Client: The target is a DUF892 family protein from Flavobacterium sp.: MITTKNNQPNQNKTDNSFQKHIESKNCNAFLDELIDIYNSEKNLNVTLPEMIKNAHDTETEKALTTHLKFTQEHIKRLEDFFVSINQPVN

The starting nanobody, numbered sequentially, is: QVQLVESGGGLVQPGGSLRLSCAASGIDPDIISAGWYRQAPGKQRELVARSKPIFRKTYADSVKGRFTISRDNDKSTVYLQMNSLKPEDTAVYYCNILIFGSDGEPPERSWGQGTQVTVSS

Predicted structure:
């Protein structure tokens, strides 16, 4: 039988508050993943404008501009989330 | 809530290949990241492969060169191509997505139910 349970370990039942998240591996792992994605989007936000400037045709320019828009939206949403949990990003 | 269904697992001989699929259904999510994890009996879950925005892919060292993650956004499906399978690849494989929900909602991680891969020596 395949294990069908999601990854809701007993840690969710420890009654730990968010202020104790430093001691919880599950909370740290989730935040670490978000921070890694945030840093990737920040790097793209720096590199995409140069790629757009150097695009050789209109179709490539439009595709890259669309990606930059999504990158900037993702950065904003991640920053808003970090503020909401009192975890400002570096 | 997005629902994920994995398929494509099974029994295979060492050196063989399998292709896992993970179909996402429900609300059309803004998928930020998609990945495959595995868990062998008695071991902790480990990351196998992750696909980030714009062709950024990360693999566990033990599967580099053998496994390939890919996505088909038109079908909301994530794939894991597994080649040159070894007995140590035996595990339940779970897909995972990280999404933004509706405006103002926090990011959310969703897991599939898992599919068994068995590589018999």
């Amino acid at each position: 039988m395949i294990t069908t349970k999601n990854n809701q370990p007993n840690q969710n039942k420890t009654d730990n508050s968010f202020q104790k998240h430093i001691e919880s591996k599950n909370c740290n792992a989730f935040l670490d993943e978000l921070i890694d994605i945030y840093n990737s989007e920040k790097n793209l936000n720096v590199t995409l404008p140069e790629m757009i400037k150097n695009a050789h045709d209109t179709e490539t320019e439009k595709a890259l501009t669309t990606h930059l828009k999504f990158t900037q939206e993702h950065i904003k949403r991640l920053e808003d989330f970090f503020v909401s949990i009192n975890q400002p990003v570096n | 809530q997005v629902q994920l269904v994995e398929s494509g697992g099974g029994l295979v001989q060492p050196g063989g290949s399998l292709r896992l699929s993970c179909a996402a259904s429900g609300i059309d999510p803004d998928i930020i990241s998609a990945g495959w994890y595995r868990q062998a009996p008695g071991k902790q879950r480990e990351l196998v492969a992750r696909s980030k925005p714009i062709f950024r892919k990360t693999y566990a060292d033990s599967v580099k060169g053998r496994f390939t993650i890919s996505r088909d956004n038109d079908k909301s499906t994530v794939y894991l191509q597994m080649n040159s399978l070894k007995p140590e690849d035996t595990a339940v494989y779970y897909c995972n997505i990280l999404i933004f929900g509706s405006d103002g909602e926090p990011p959310e991680r969703s897991w599939g139910q898992g599919t068994q891969v068995t590589v018999s020596s």

Consultant: Every structure and every effect on binding here is computed, not measured.

Client: What does D30Y+F100Q+D103Y+R109W do to the nanobody?

Consultant: Predicted affinity decreases. Neither the starting design nor this candidate settles into a reliable pose, so contacts cannot explain the drop. The start remains the current lead.

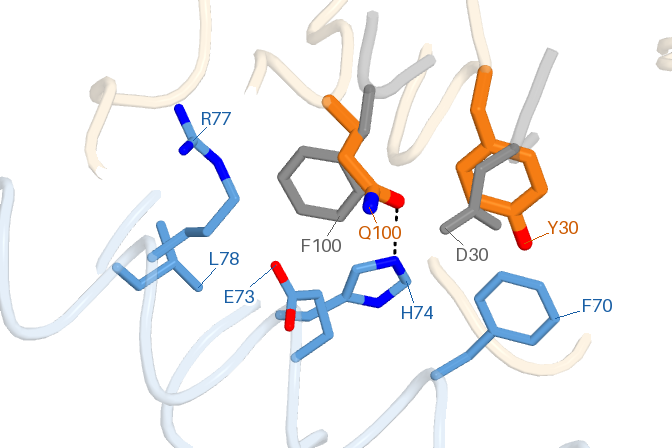
Binder mutations F100Q and D30Y with target H74, R77 and L78, showing old side chains in gray, new ones in orange and target residues in blue. The close-ups each come from a single predicted structure, whose polar contacts are dashed; the discussion ignores those that don't recur across predictions.

Client: How about P53S+I54G+F100W+E105P?

Consultant: The modelled interaction gets weaker. These CDR2 and CDR3 mutations leave the placement uncertain, and none is kept.

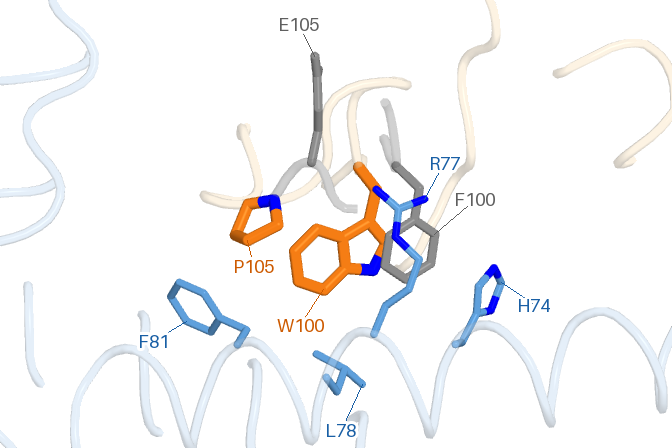
F100W and E105P with target H74, R77, L78 and F81.

Client: And R50Y+G104A?

Consultant: The predicted effect is about neutral. There is still no dependable pose, and the current lead stands.

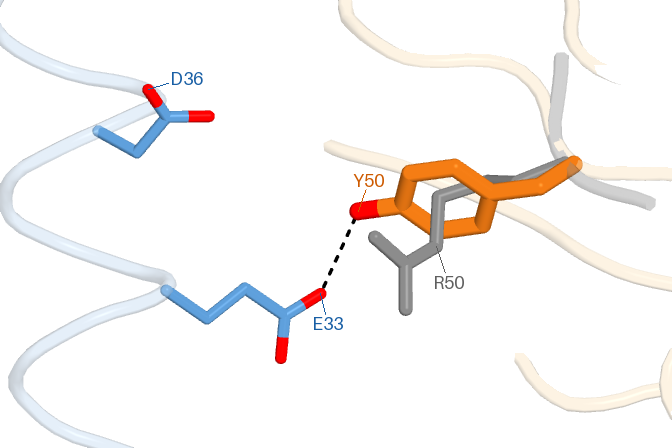
R50Y with target E33 and D36.

Client: What happens with K52R+L98D+F100L+S102E?

Consultant: Predicted affinity increases, and this becomes the current lead. A credible pose appears on the target's helices. In CDR2, R52 forms salt bridges with target E33 and D36 and lies against I37. In CDR3, L100 packs against target H74, R77 and L78, while E102 only grazes R77. Binder D98 rests on target F30, though close to the like charge of E33. Charge pairing and leucine packing plausibly help, but no mutation can be credited alone.

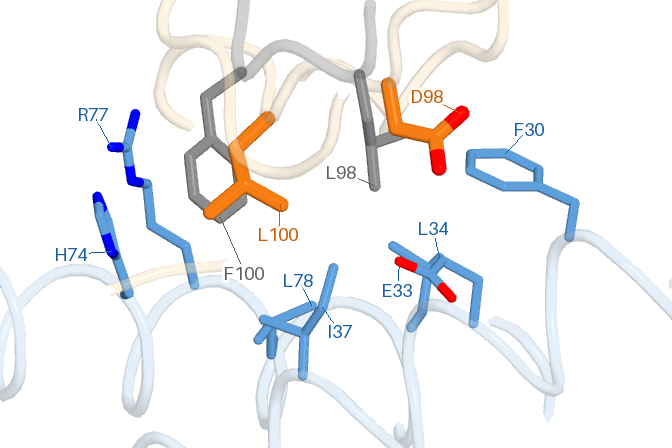
F100L and L98D with target F30, E33, H74, R77 and L78.

Client: What does I54G+D98K do from there?

Consultant: The modelled interaction gets weaker, so the current lead stays. Binder I54 had touched target L44, and lysine at 98 might seem a natural partner for target E33, yet the pose becomes unreliable. Either mutation could be responsible.

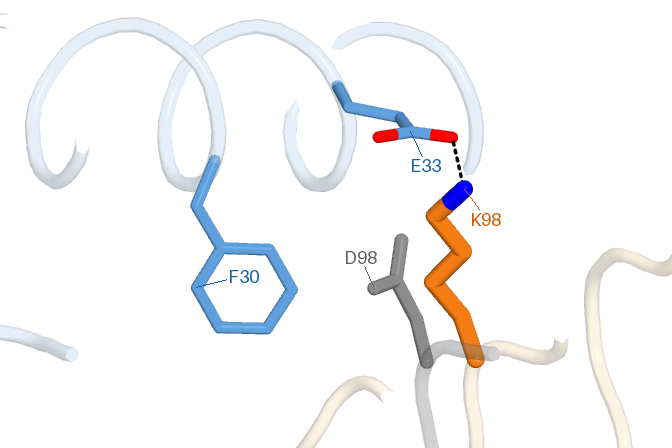
D98K with target F30 and E33.

Client: What about I32L+S33A+P53N?

Consultant: The predicted effect is positive, and all three carry forward. In CDR1, L32 keeps isoleucine's contacts with target I37 and H74 and also reaches L78. Binder A33 gives up a hydrogen bond to target E33 and packs against I37. Binder N53 sits against target L44, where proline met I37 and E41.

Elsewhere, binder D30 gains target H74 and binder F55 gains L44, while binder I54 leaves L44 and P107 leaves target F30. The gain may reflect this broader resettling of the loops.

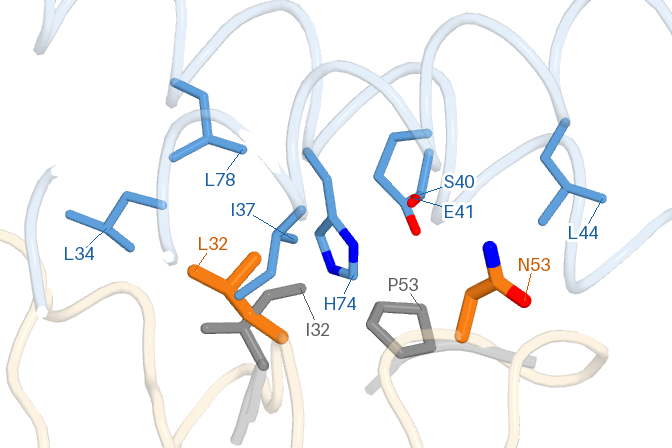
I32L and P53N with target I37, E41, L44, H74 and L78.

Client: How does I54G+D98K fare on this background?

Consultant: Predicted affinity decreases sharply, and the pair is dropped. In the current lead, I54 lies against target H67 and D98 against F30. With both replaced, no trustworthy pose remains.

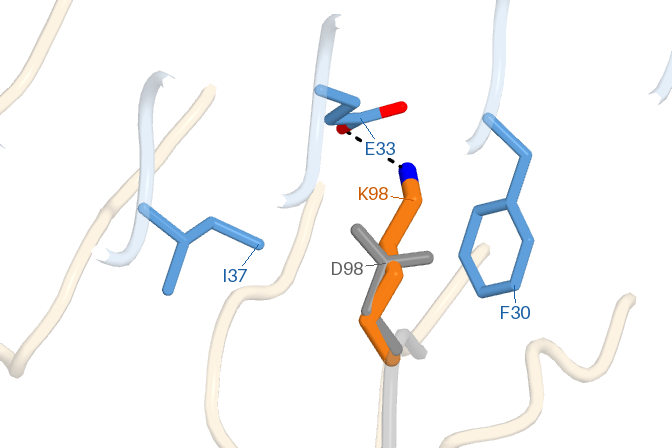
D98K with target F30, E33 and I37.

Client: And D98K+P106A?

Consultant: The modelled interaction gets much weaker, so neither is kept. Binder P106 had packed against target F81, and the pose is again uncertain. The recurring lysine is a suspect: its charge may suit the nonpolar surface around target F30 poorly, or repel the binder's own arginines near target E33.

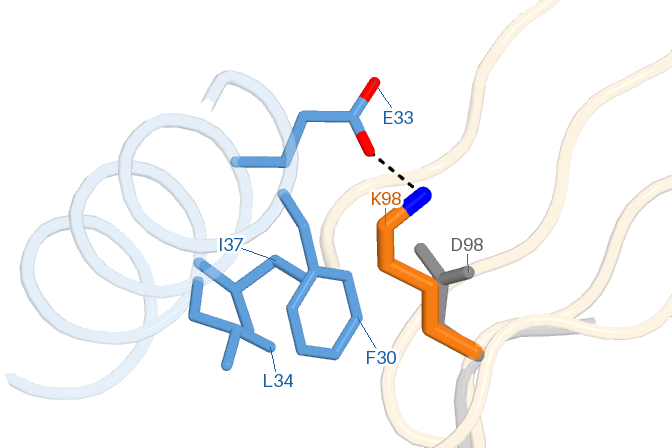
D98K with target F30, E33, L34 and I37.

Client: What about I54G+T58S+D98K?

Consultant: The predicted effect is strongly negative, and the current lead holds. Binder T58 had no persistent target contact to lose. Every candidate with D98K so far lacks a clear pose, although the lysine never appears alone.

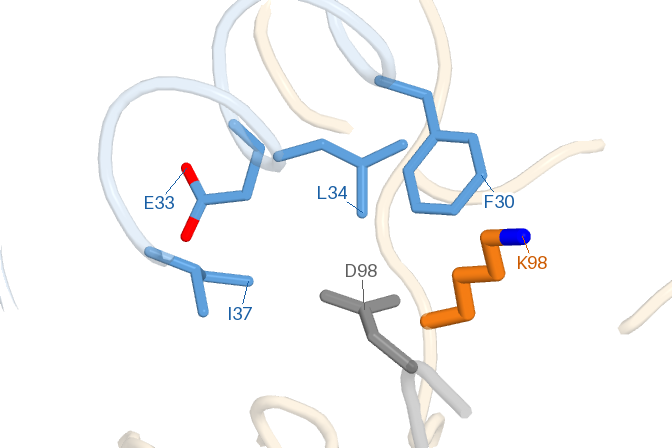
D98K, overlaid on the earlier design's pose, with target F30, E33, L34 and I37.

Client: What does I54G+E102G do?

Consultant: Predicted affinity is essentially unchanged, and the pair is not adopted. Binder G54 lets go of target H67, but N53 gains a backbone hydrogen bond to that histidine and F55 packs against it, apparently compensating. Position 102 only brushes target R77 either way. Glycine at 54 thus looks tolerable, which adds to the suspicion on D98K.

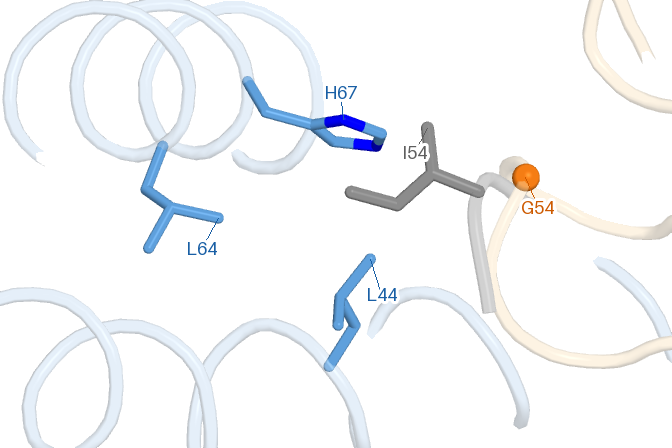
I54G with target L44, L64 and H67.

Client: How does D98L+P106I fare?

Consultant: The modelled interaction gets weaker, leaving the current lead in place. Binder L98 covers target F30 and L34, and I106 keeps the contact with F81. However, binder R50 and R52 lose their salt bridges to target E33, while R109 gains one and leaves F30. That rearrangement may cost more than the extra nonpolar contact provides.

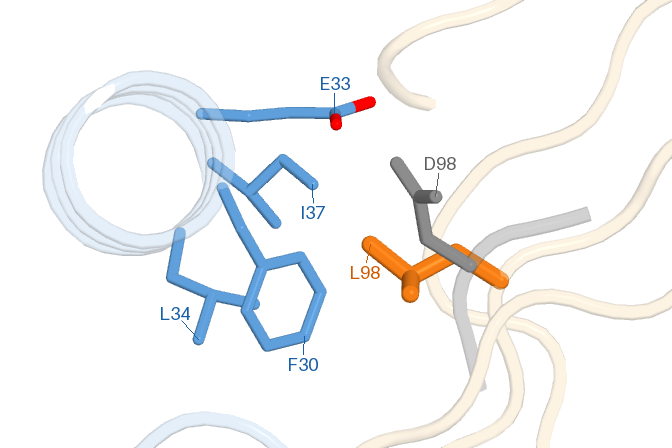
D98L with target F30, E33, L34 and I37.

Client: And F55T+L100E?

Consultant: Predicted affinity decreases steeply, and both are discarded. Binder F55 had covered target L44 and M51, and L100 had packed against H74, R77 and L78. Glutamate could in principle pair with R77, but no reliable pose survives, probably because two hydrophobic anchors go at once.

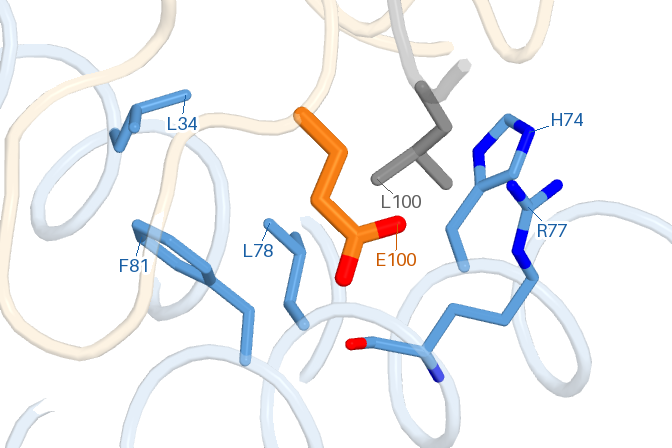
L100E, overlaid on the earlier design's pose, with target H74, R77 and L78.

Client: What comes of I31P+N53D+R56S+L100R?

Consultant: The predicted effect is heavily negative, so nothing carries forward. Binder I31 had little contact with target H74, and N53 lay against L44, but R56 supplied a salt bridge to D36 and a hydrogen bond to S40. Losing those, or putting arginine beside target R77, could explain why the pose becomes uncertain.

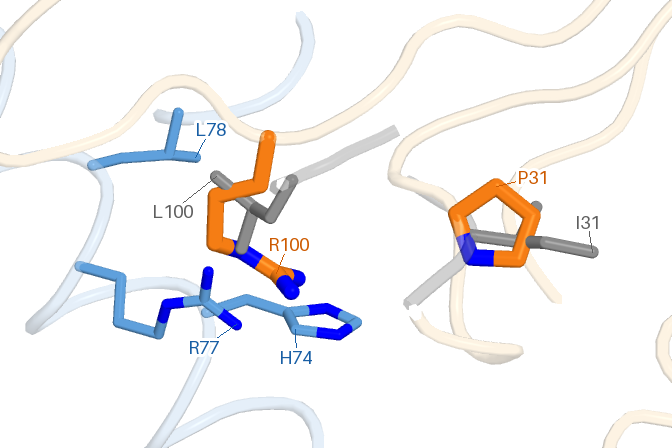
L100R and I31P, overlaid on the earlier design's pose, with target H74, R77 and L78.

Client: What about L32H+F55N+R56S+L100T?

Consultant: The modelled interaction gets far weaker, and the current lead stays. Three nonpolar binder side chains that covered target I37, L44, M51 and L78 turn polar, and the arginine paired with D36 disappears. No convincing pose remains, and the blame cannot be divided.

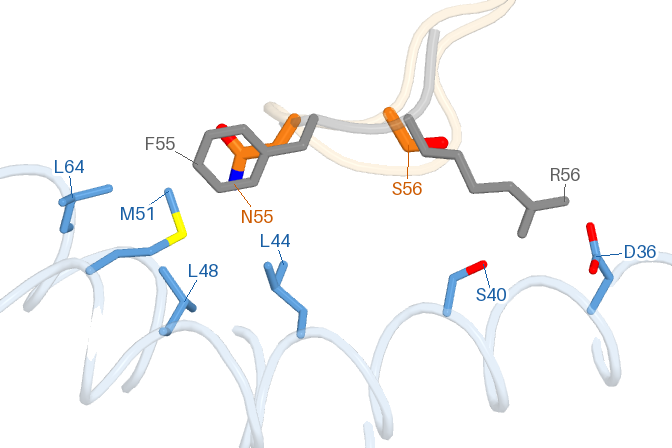
F55N and R56S, overlaid on the earlier design's pose, with target D36, S40, L44 and M51.

Client: How does I54G+I99F do?

Consultant: Predicted affinity increases, making this the current lead. Binder N53 and F55 again take over target H67 from position 54, while D30 loses a salt bridge to target R77 and L100 slips off L78. Position 99 makes no steady target contact before or after. The same H67 exchange brought no gain alongside E102G, so the contacts do not explain this result. F99 might help shape CDR3.

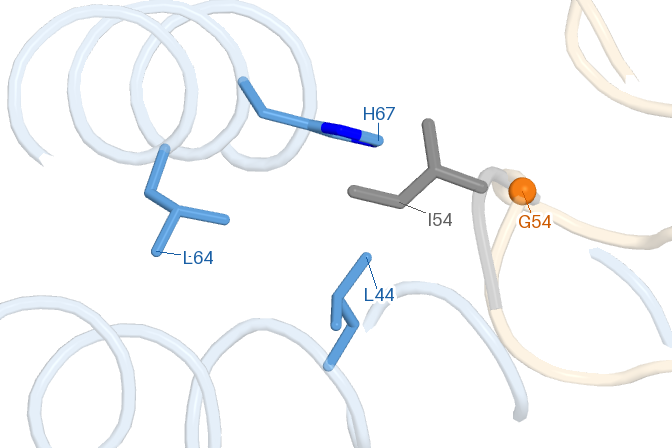
I54G with target L44, L64 and H67.

Client: And F55L+G104A+P107I?

Consultant: The predicted effect is negative by a wide margin, and none is kept. Binder F55 had spanned target L44, M51 and H67, P107 met L34 and F81, and G104 skimmed R77. The replacements are all nonpolar, yet the pose is no longer dependable. Ring shape or the loop geometry allowed by glycine and proline may matter.

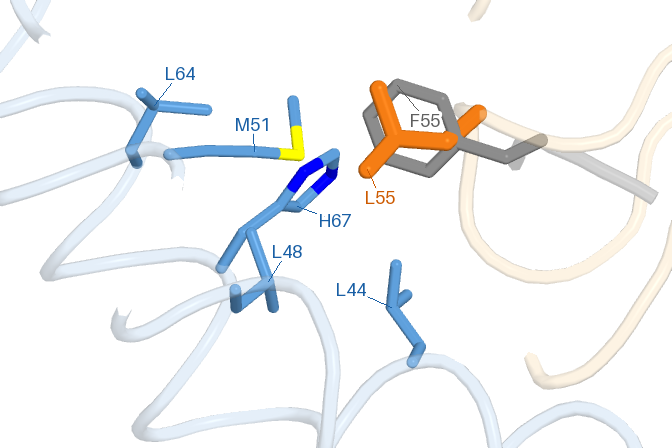
F55L with target L44, M51 and H67.

Client: What does L32Y+L100T+P107V do?

Consultant: Predicted affinity decreases greatly, so the current lead is retained. Tyrosine may crowd binder L32's place between target I37 and H74, threonine offers H74 and R77 less nonpolar surface, and valine lacks the proline ring that met L34 and F81. Without a firm pose, these remain inferences.

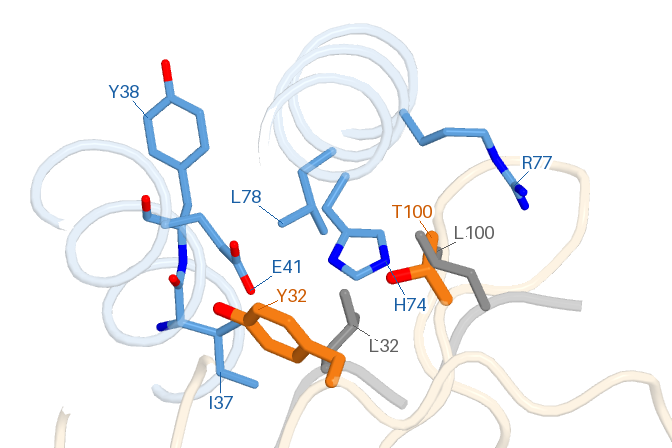
L32Y and L100T, overlaid on the earlier design's pose, with target I37, H74, R77 and L78.

Client: What about A33S+D98F?

Consultant: The modelled interaction gets stronger, and both are kept. Binder S33, the original residue, touches target I37 as alanine did. Aspartate at 98 had met target F30 and I37, whereas F98 covers F30, E33, L34 and I37 without the charge repulsion. Binder R52 adds contact with target S40, N53 hydrogen-bonds to E41 and P107 reaches L78, while R50 stops packing against E33.

Unlike in the D98L candidate, binder R52 keeps its salt bridge to target E33. The broad aromatic ring is a plausible cause of the gain, though it is not isolated from A33S.

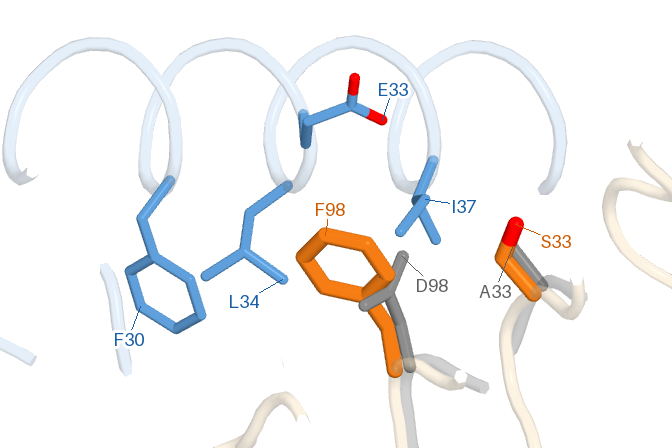
D98F and A33S with target F30, E33, L34 and I37.

Client: Which design comes out best overall?

Consultant: That last candidate, with a confident modelled interface and far higher predicted affinity than the start. It carries I32L+K52R+P53N+I54G+L98F+I99F+F100L+S102E: QVQLVESGGGLVQPGGSLRLSCAASGIDPDILSAGWYRQAPGKQRELVARSRNGFRKTYADSVKGRFTISRDNDKSTVYLQMNSLKPEDTAVYYCNIFFLGEDGEPPERSWGQGTQVTVSS

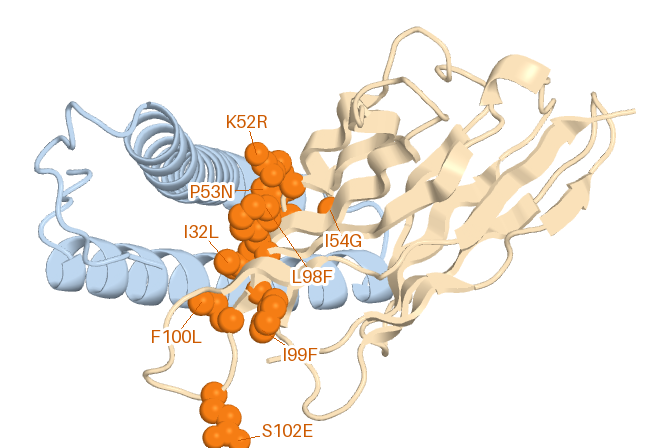
The whole final complex, with the target in pale blue, the binder in pale orange and side chains that differ from the start as orange spheres.

Client: What does this target want from a binder?

Consultant: The predictions favor well-fitted nonpolar side chains across its helices. That means aromatic F98 over target F30, L34 and I37, and aromatic F55 over L44, M51 and H67. It also means binder L32 against target I37 and H74, L100 against H74 and R77, and P106 and P107 against F81.

Among polar contacts, they favor binder R52 and R56 at the target's acidic E33 and D36, N53 hydrogen-bonding to S40, E41 and H67, and a CDR3 shaped for backbone hydrogen bonds to R77.

They argue against lysine at binder position 98, polar or charged replacements at 55 and 100, and losing the arginine salt bridges. Extra hydrophobicity alone does not ensure a predicted gain. Because the mutations come in groups, these preferences are firmer for combinations than for single residues.